Q: The target is a predicted nucleotidyltransferase from Geotoga petraea: MNKNIKNEIEKITNKIKDTENIKKIYLFGSYAYGNPNINSDIDLCIISDGNKRKIEIMNDIREKIGYSIDYPLDIIVYKPEEFIERANSKTSLENKISNNGVVIYEKRAS

The starting antibody Fv is: VH: QVQLQESGPGLVKPSQTLSLTCSFSGFSLSLSQSNFGWIRQPSGKGLEWLAHIEYKDYKGYNPSLKSRLTISKDTSKNQVSLKITSVTAADTAVYFCAHRPYQHRSSDYWGQGTLVTVSS VL: DIQMTQSTSSLSASVGDRVTITCRASQSIDDLLNWYQQKPGKAVKLLIYYTDKLASGVPSRFSGSGSGTDYTLTISSLQQEDFATYFCQQFDSSSLTFGQGTKLEIK

Predicted complex (target, then binder):
Amino acid sequence: MNKNIKNEIEKITNKIKDTENIKKIYLFGSYAYGNPNINSDIDLCIISDGNKRKIEIMNDIREKIGYSIDYPLDIIVYKPEEFIERANSKTSLENKISNNGVVIYEKRAS
Amino acid sequence: QVQLQESGPGLVKPSQTLSLTCSFSGFSLSLSQSNFGWIRQPSGKGLEWLAHIEYKDYKGYNPSLKSRLTISKDTSKNQVSLKITSVTAADTAVYFCAHRPYQHRSSDYWGQGTLVTVSS
Amino acid sequence: DIQMTQSTSSLSASVGDRVTITCRASQSIDDLLNWYQQKPGKAVKLLIYYTDKLASGVPSRFSGSGSGTDYTLTISSLQQEDFATYFCQQFDSSSLTFGQGTKLEIK
């Protein structure tokens, strides 16, 4: 993963990690397990234990990130139990994220 | 070469909806991974950001105006649009559209602007 | 919202002068700041991005500096075509905000 992408992911993570009851963030897609090109998205899977609707969580995360990013960004939000359940299917996106995604943030147990 | 052209009604009566269109040449919206925005400038005043729309249709709005703004794009017409509802004299301004390619912050592109006057 | 303040609204200078225009943010913006030039009847032009990086096609007499909340645009030797209004703009938050502008006028 090149230095510019790594720096971008760190910037995004630092803006959002303490918000929306985020438990874990995966990087997935071409930057995690493929061959990215100039047109590739940064793909993030965000696991949030918050009590808001997923679309509201995603919108609030995008507001925190703002206009500051230099790469196209795709975000999917899951509740923890939902992610685990969907990841049980061997052909699901969630299974691939769980097995091949890169954990870029995980909230420590207190 | 990237060019942007705003078009709007020129004159709008109070309480009506202002509709603006930005037409692009030099690239295709269906193939572009870019941010597009609307900015306005009242006469003799500074620039005020209104809204932006990303490639994946994520949208951001100026919070003070959010309830009145709608940004959209039409890839078949190569256009980005802004609607402002319930206009007042305070919405009289020159309206600009702007375009920023991802990974190319060293360049952004603005239209020349279109004047909209809100008057009875 | 992050407010951007350009404390000087108008500045008079002569060709050849060194000119400095300042911009202050209401909170730290981590160098996520642009400078724009606006002339009547012309498209707005990006001059400086990321505080100190020169935009494509912009003359080297333009430079930017700053950190945290305090930022400056410098024109090292003013030219006739540099008389314009200059805006700073932050892009750290979802709500993009501009300074009020500094009009640079011929003395």
């Amino acid at each position: 993963m090149n230095k510019n992408i790594k720096n971008e992911i760190e910037k995004i993570t630092n803006k959002i990690k303490d918000t929306e009851n985020i438990k874990k963030i995966y990087l997935f897609g071409s930057y995690a397990y493929g061959n990215p090109n100039i047109n590739s998205d940064i793909d993030l899977c965000i696991i949030s234990d918050g009590n808001k609707r997923k679309i509201e969580i995603m919108n609030d995360i995008r507001e925190k990130i703002g206009y500051s990013i230099d790469y196209p960004l795709d975000i999917i939000v899951y509740k923890p139990e939902e992610f685990i359940e969907r990841a049980n299917s061997k052909t699901s996106l969630e299974n691939k994220i769980s097995n091949n995604g890169v954990v870029i943030y995980e909230k420590r147990a207190s | 070469q990237v060019q942007l052209q705003e078009s709007g009604p020129g004159l709008v009566k109070p309480s009506q909806t202002l509709s603006l269109t930005c037409s692009f040449s030099g690239f295709s919206l269906s193939l572009s991974q870019s941010n597009f925005g609307w900015i306005r400038q009242p006469s003799g005043k500074g620039l005020e950001w209104l809204a932006h729309i990303e490639y994946k249709d994520y949208k951001g709005y100026n919070p003070s105006l959010k309830s009145r703004l709608t940004i959209s794009k039409d890839t078949s017409k190569n256009q980005v649009s802004l609607k402002i509802t319930s206009v007042t004299a305070a919405d009289t301004a020159v309206y600009f559209c702007a375009h920023r390619p991802y990974q190319h912050r060293s360049s952004d592109y603005w239209g020349q602007g279109t004047l909209v006057t809100v008057s009875s | 919202d992050i407010q951007m303040t350009q404390s000087t609204s108008s500045l008079s200078a002569s060709v050849g002068d060194r000119v400095t225009i300042t911009c202050r943010a209401s909170q730290s913006i981590d160098d996520l700041l642009n400078w724009y030039q606006q002339k009547p009847g012309k498209a707005v032009k990006l001059l400086i991005y990321y505080t100190d990086k020169l935009a494509s096609g912009v003359p080297s007499r333009f430079s930017g500096s700053g950190s945290g909340t305090d930022y400056t645009l410098t024109i090292s030797s003013l030219q006739q075509e540099d008389f314009a209004t200059y805006f700073c703009q932050q892009f750290d938050s979802s709500s993009l905000t501009f300074g009020q502008g500094t009009k640079l006028e011929i003395k």

A: Every structure and binding effect here comes from predicted complexes, not from measurement.

Q: Numbering sequentially along the heavy (H:) and light (L:) chains, would H:Asn35 to Ile make the complex more or less stable?

A: More stable, by prediction, so it becomes the running best. The starting design has no reliable pose, whereas this CDR-H1 isoleucine rests against target Tyr67. A nonpolar side chain probably suits that ring better than an amide.

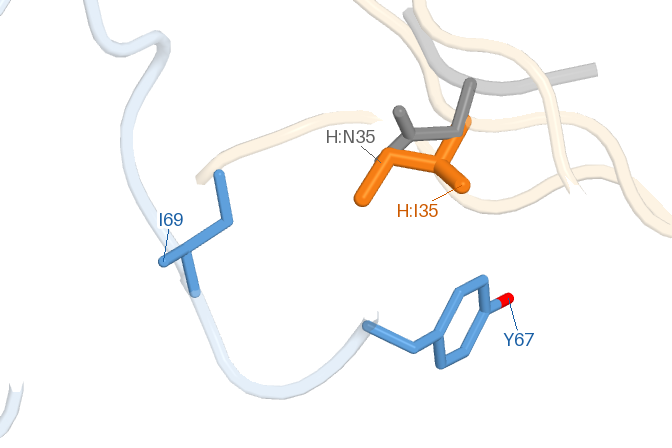
H:Asn35 to Ile near target Tyr67 and Ile69, with the old side chain gray, the new one orange and target residues blue. Dashes in these pictures mark polar contacts in a single prediction; a bond that most other predictions lack is treated as absent in the text.

Q: Would I regret ordering L:Leu96 to Tyr?

A: Probably; predicted binding gets far worse. The CDR-L3 leucine also touches target Tyr67, and the variant has no convincing placement. Tyrosine may be too bulky here.

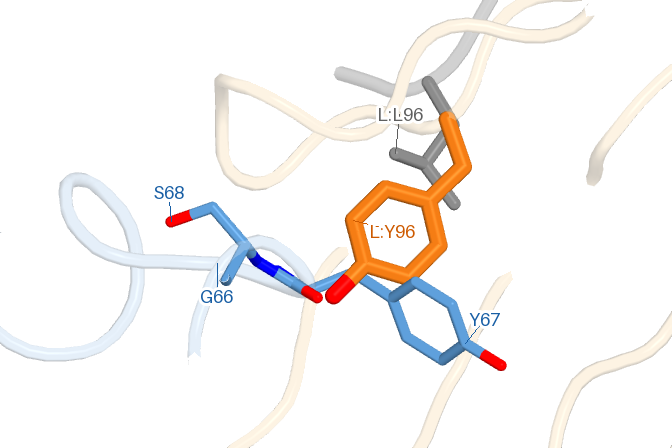
L:Leu96 to Tyr, overlaid on the earlier pose near target Gly66, Tyr67 and Ser68.

Q: Would H:Tyr58 to Leu with H:Arg100 to Gln bind better or worse than the running best?

A: Far worse in the model, with no dependable pose. In CDR-H2, H:Tyr58 lies against target Met58 and Arg62 and hydrogen-bonds to Asp74. In CDR-H3, H:Arg100 bonds to the target backbone at Tyr67 and Ile69 and forms a salt bridge with Asp70. Either replacement could be responsible.

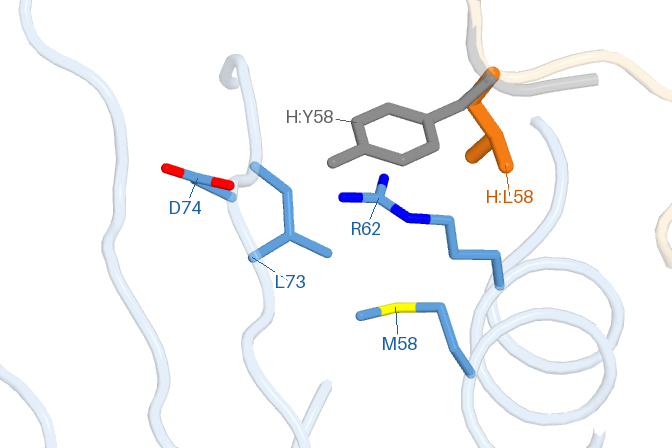
H:Tyr58 to Leu near target Met58, Arg62 and Asp74.

Q: Is H:Ile35 to Trp plus H:Gln103 to Tyr likely to reinforce the interaction?

A: No, it is predicted to be badly undermined. The isoleucine contacts target Tyr67, while the CDR-H3 glutamine touches target Ile38 and Tyr71 and bonds to the backbone of Ile38 and Asp70. The variant docks without confidence, perhaps because one or both rings crowd these loops.

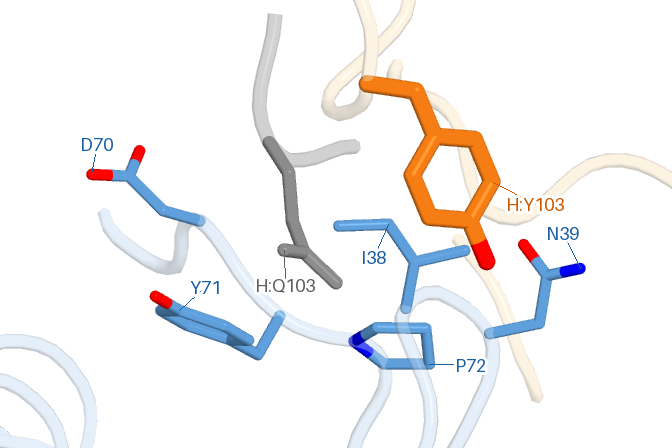
H:Gln103 to Tyr, overlaid on the earlier pose near target Ile38, Asp70 and Tyr71.

Q: With H:Tyr58 to Asp, would the complex be more or less stable?

A: Much less stable, as computed, and no clear pose emerges. Aspartate probably cannot match the ring's packing against the target helix, and target Asp74, the tyrosine's hydrogen-bond partner, may repel it.

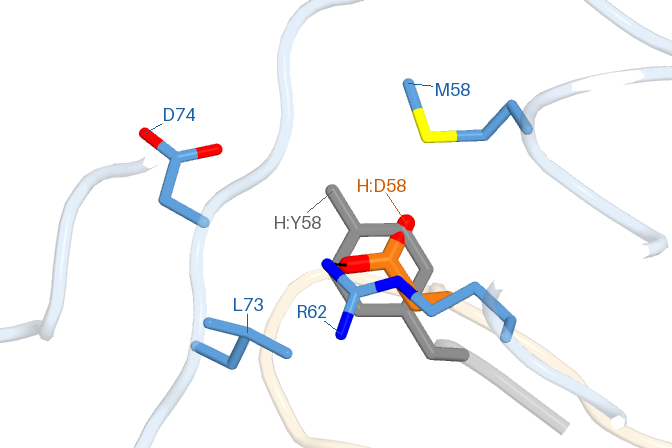
H:Tyr58 to Asp near target Met58, Arg62 and Asp74.

Q: Is H:Tyr102 to Arg an order I'd regret?

A: Probably; expected binding falls sharply. This CDR-H3 tyrosine lies along the target loop from Ile69 to Pro72, and with arginine the pose is uncertain. A flexible, charged chain seems a poor substitute for that broad ring.

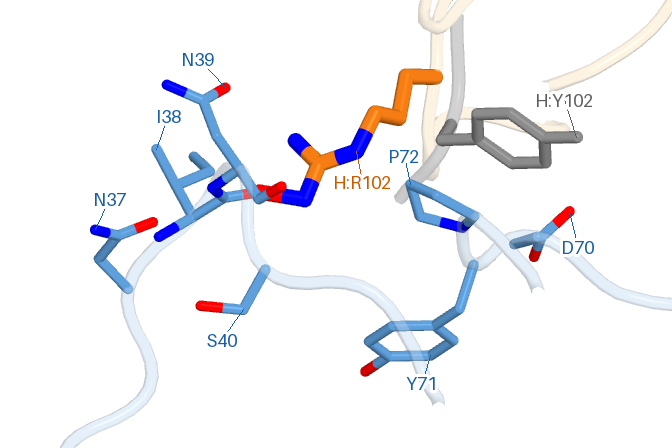
H:Tyr102 to Arg near target Ile38, Asp70, Tyr71 and Pro72.

Q: Would the H:His52 to Trp variant bind better or worse?

A: Better, by prediction, and it becomes the running best. Both rings meet target Gly66 and Tyr67 from CDR-H2, but the larger indole may cover them more fully. The gain comes despite losing a salt bridge between H:Glu54 and target Arg62.

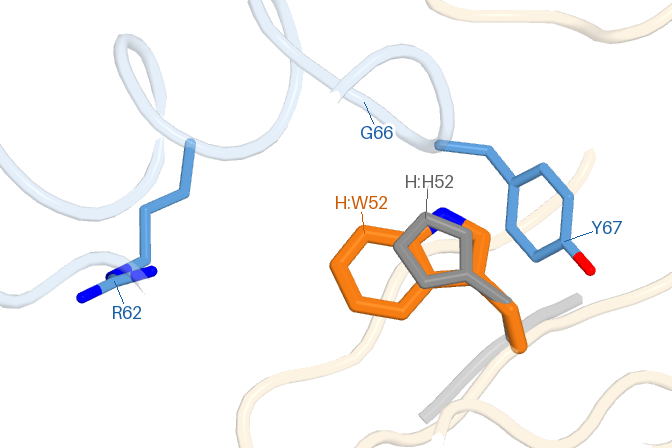
H:His52 to Trp near target Arg62, Gly66 and Tyr67.

Q: Should H:Lys56 to Asn strengthen the interaction?

A: No, the model has it weakened. The CDR-H2 lysine pairs with target Asp41 and Asp74. Asparagine keeps a bond to the target's Leu73 backbone and adds one to Arg62, which also regains its bridge with H:Glu54. That apparently cannot make up for the missing positive charge.

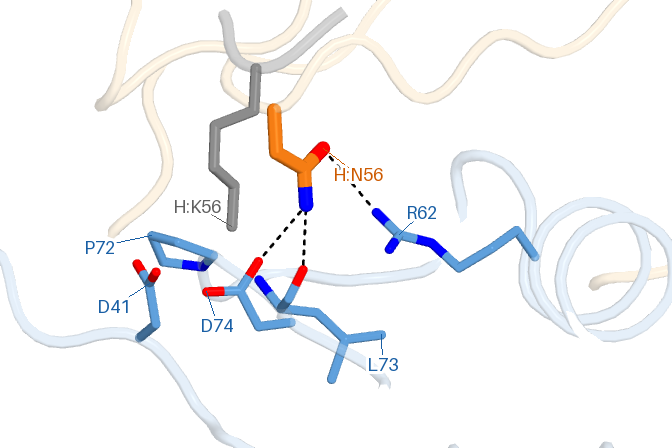
H:Lys56 to Asn near target Asp41, Arg62, Leu73 and Asp74.

Q: Would H:Arg105 to Asn leave the complex more or less stable?

A: About equally stable in the prediction, so it is not kept. The CDR-H3 arginine bonds to the target backbone at Tyr67 and Ser68 and pairs with Asp70; asparagine touches and hydrogen-bonds to Asp70 only. Contacts elsewhere come and go, but this arginine appears dispensable.

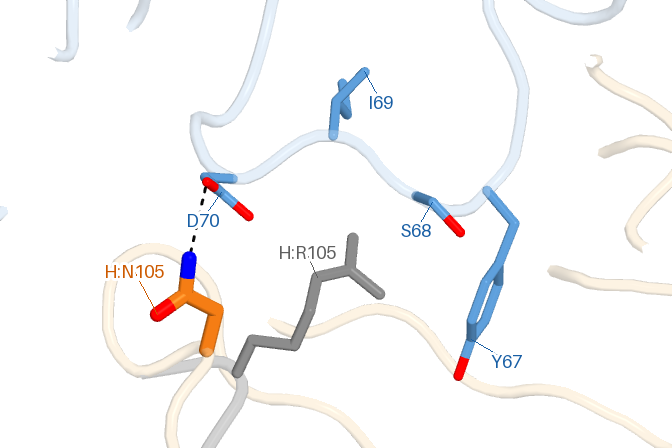
H:Arg105 to Asn near target Tyr67, Ser68 and Asp70.

Q: Would I be sorry to order L:Phe91 to Tyr?

A: Not really; predicted binding is about unchanged, and the running best stands. Either CDR-L3 ring sits against target Ser68. Several CDR-H3 contacts with target Asp70 disappear, including the H:Arg100 salt bridge, while H:Tyr58 gains a bond to the target's Ile75 backbone. The contacts don't readily explain the tie.

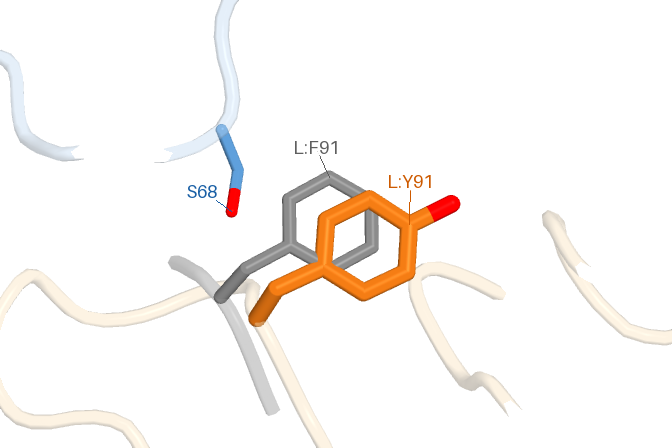
L:Phe91 to Tyr near target Ser68.

Q: Would H:Gly60 to Tyr with H:Arg105 to Phe bind better or worse than the running best?

A: Far better, as modelled, and both carry forward. In CDR-H2, tyrosine reaches target Glu63 where glycine has no consistent contact. Phenylalanine trades the arginine's polar bonds for packing against target Tyr67. Among other shifts, H:Ile35 now touches target Ile69. Added packing is a plausible cause, though neither replacement can be credited alone.

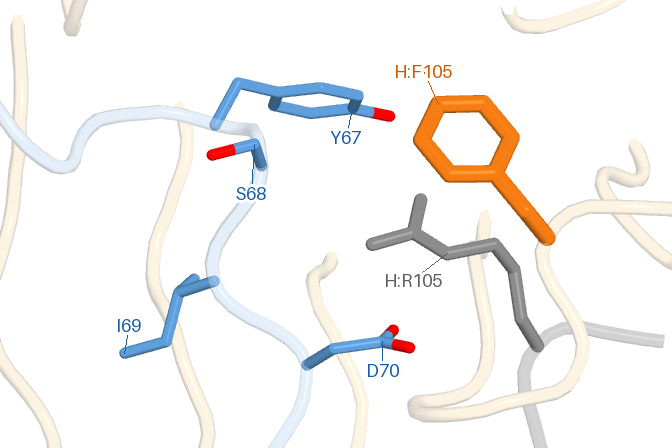
H:Arg105 to Phe near target Tyr67, Ser68 and Asp70.

Q: Is the interaction likely to be reinforced by H:Trp52 to Val plus H:Arg100 to Phe?

A: No, it is computed to be far weaker, without a trustworthy pose. Valine has much less surface than the indole covering target Gly66, Tyr67 and Ile69, and phenylalanine cannot make the arginine's polar bonds to that loop. Their effects can't be separated here.

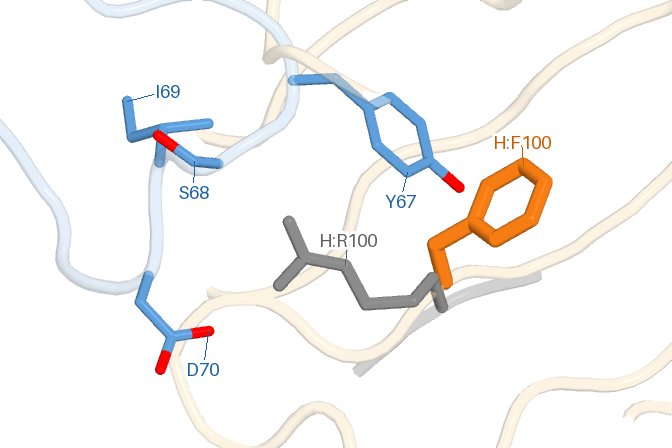
H:Arg100 to Phe, overlaid on the earlier pose near target Tyr67, Ile69 and Asp70.

Q: If H:Gln103 to Leu and L:Ser93 to Leu went in, would stability rise or fall?

A: Predicted stability falls steeply, and the docking becomes unreliable. The glutamine hydrogen-bonds to target Tyr71 and, through its backbone, to Asp70. The CDR-L3 serine shares a backbone bond with target Tyr67. Lost polarity or added bulk at either site could be the cause.

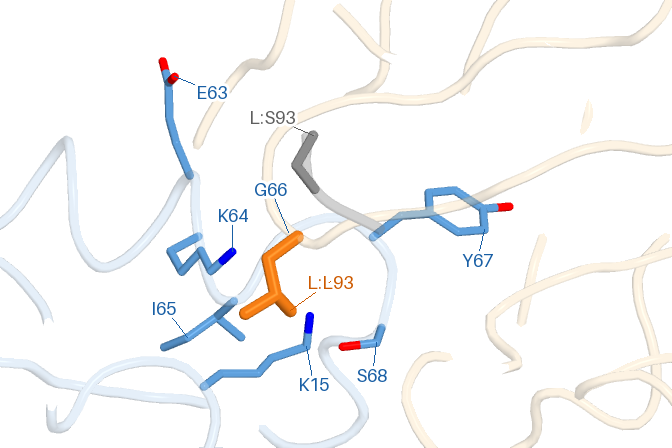
L:Ser93 to Leu, overlaid on the earlier pose near target Glu63, Gly66 and Tyr67.

Q: Would I regret H:Arg100 to Met?

A: Probably; modelled binding is far worse, with no settled pose. Methionine is long, but it can neither donate hydrogen bonds to the target backbone at Tyr67 and Ile69 nor pair with Asp70. This single replacement suggests that arginine's charged tip matters.

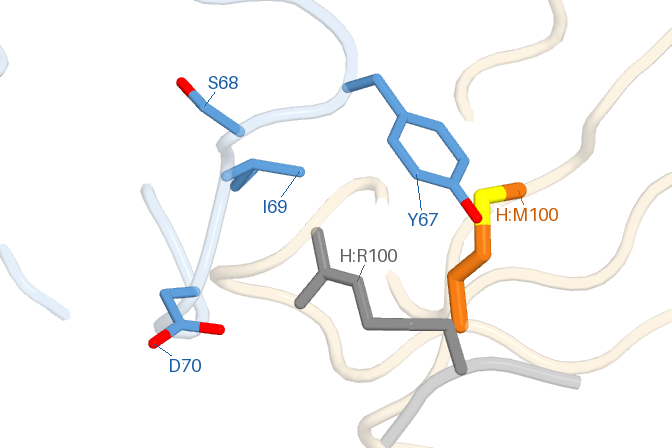
H:Arg100 to Met, overlaid on the earlier pose near target Tyr67, Ile69 and Asp70.

Q: How would H:Trp52 to His compare with the running best?

A: It is predicted to bind far worse. Histidine still touches target Tyr67 but loses Gly66 and Ile69, and the backbone bonds from L:Ser93 and L:Ser94 to the target vanish. New contacts elsewhere, mainly with target Arg62, apparently don't compensate for the smaller ring.

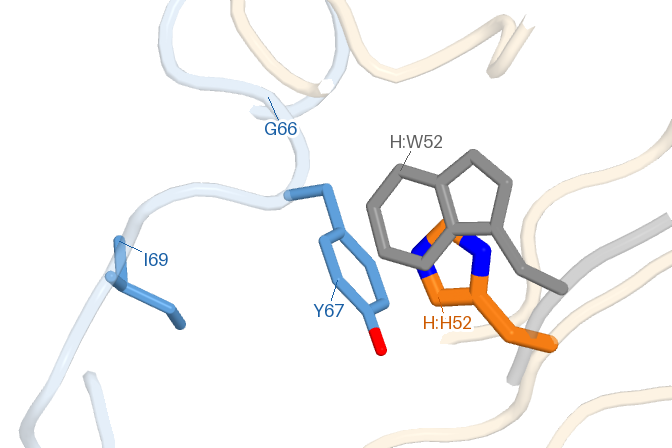
H:Trp52 to His near target Gly66, Tyr67 and Ile69.

Q: Is H:Lys56 to Tyr likely to strengthen the interaction?

A: No, it is expected to weaken it greatly, leaving no credible pose. Like asparagine, tyrosine cannot form the salt bridges with target Asp41 and Asp74, and its bulk may add to the cost.

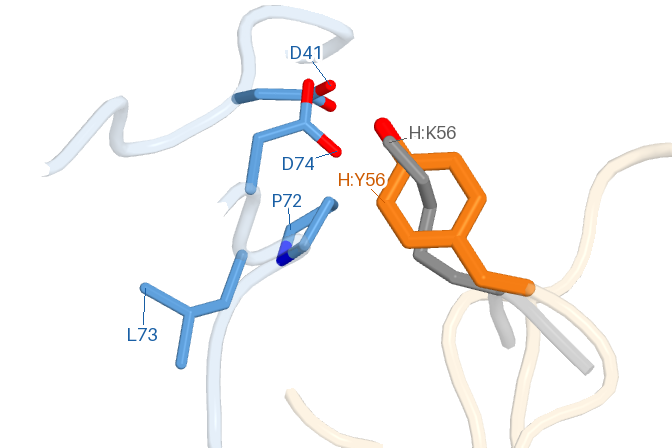
H:Lys56 to Tyr, overlaid on the earlier pose near target Asp41 and Asp74.

Q: Would L:Ser94 to Phe make the complex more or less stable?

A: About equally stable, by prediction, so serine stays. Both residues touch target Glu63 from CDR-L3 and share a backbone bond with it, which probably depends little on the side chain.

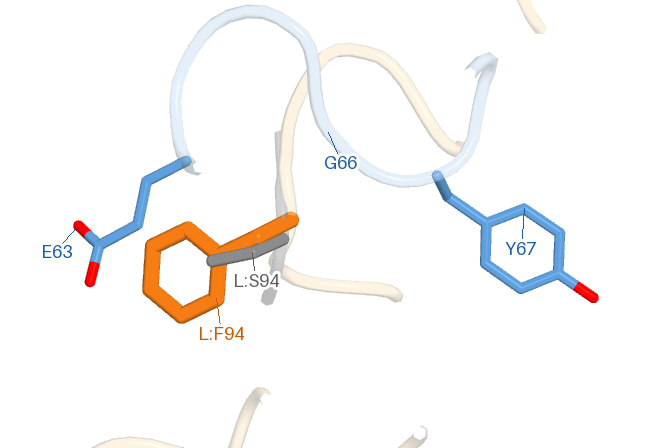
L:Ser94 to Phe near target Glu63, Gly66 and Tyr67.

Q: Which design comes out best overall?

A: The one carrying H:Ile35, H:Trp52, H:Tyr60 and H:Phe105, which has a confident modelled interface and is predicted to bind far better than the start: VH: QVQLQESGPGLVKPSQTLSLTCSFSGFSLSLSQSIFGWIRQPSGKGLEWLAWIEYKDYKYYNPSLKSRLTISKDTSKNQVSLKITSVTAADTAVYFCAHRPYQHFSSDYWGQGTLVTVSS VL: DIQMTQSTSSLSASVGDRVTITCRASQSIDDLLNWYQQKPGKAVKLLIYYTDKLASGVPSRFSGSGSGTDYTLTISSLQQEDFATYFCQQFDSSSLTFGQGTKLEIK

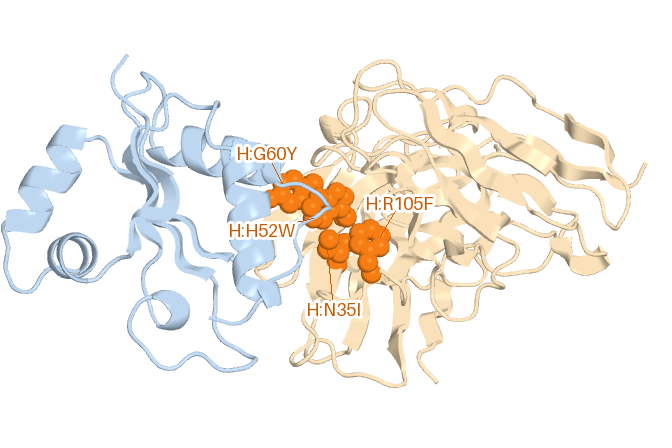
The whole final complex, with the target pale blue, the binder pale orange and side chains that differ from the start as orange spheres.

Q: What does this target want from a binder?

A: The predictions favor nonpolar and aromatic side chains around target Tyr67, supplied by H:Ile35, H:Trp52, H:Phe105, L:Phe91 and L:Leu96. They also favor H:Tyr102 along the same loop and H:Tyr58 against the neighboring helix. H:Tyr60 meets that helix too, though its benefit is seen only together with H:Phe105.

Positive charge is favored at H:Arg100, which bonds to the target loop's backbone and Asp70, and at H:Lys56, facing target Asp41 and Asp74. The predictions argue against neutralizing either, shrinking H:Trp52, putting aspartate at H:58 or arginine at H:102, or enlarging L:Leu96 to tyrosine. Tyrosine at L:91 and phenylalanine at L:94 appear tolerated, with no expected gain.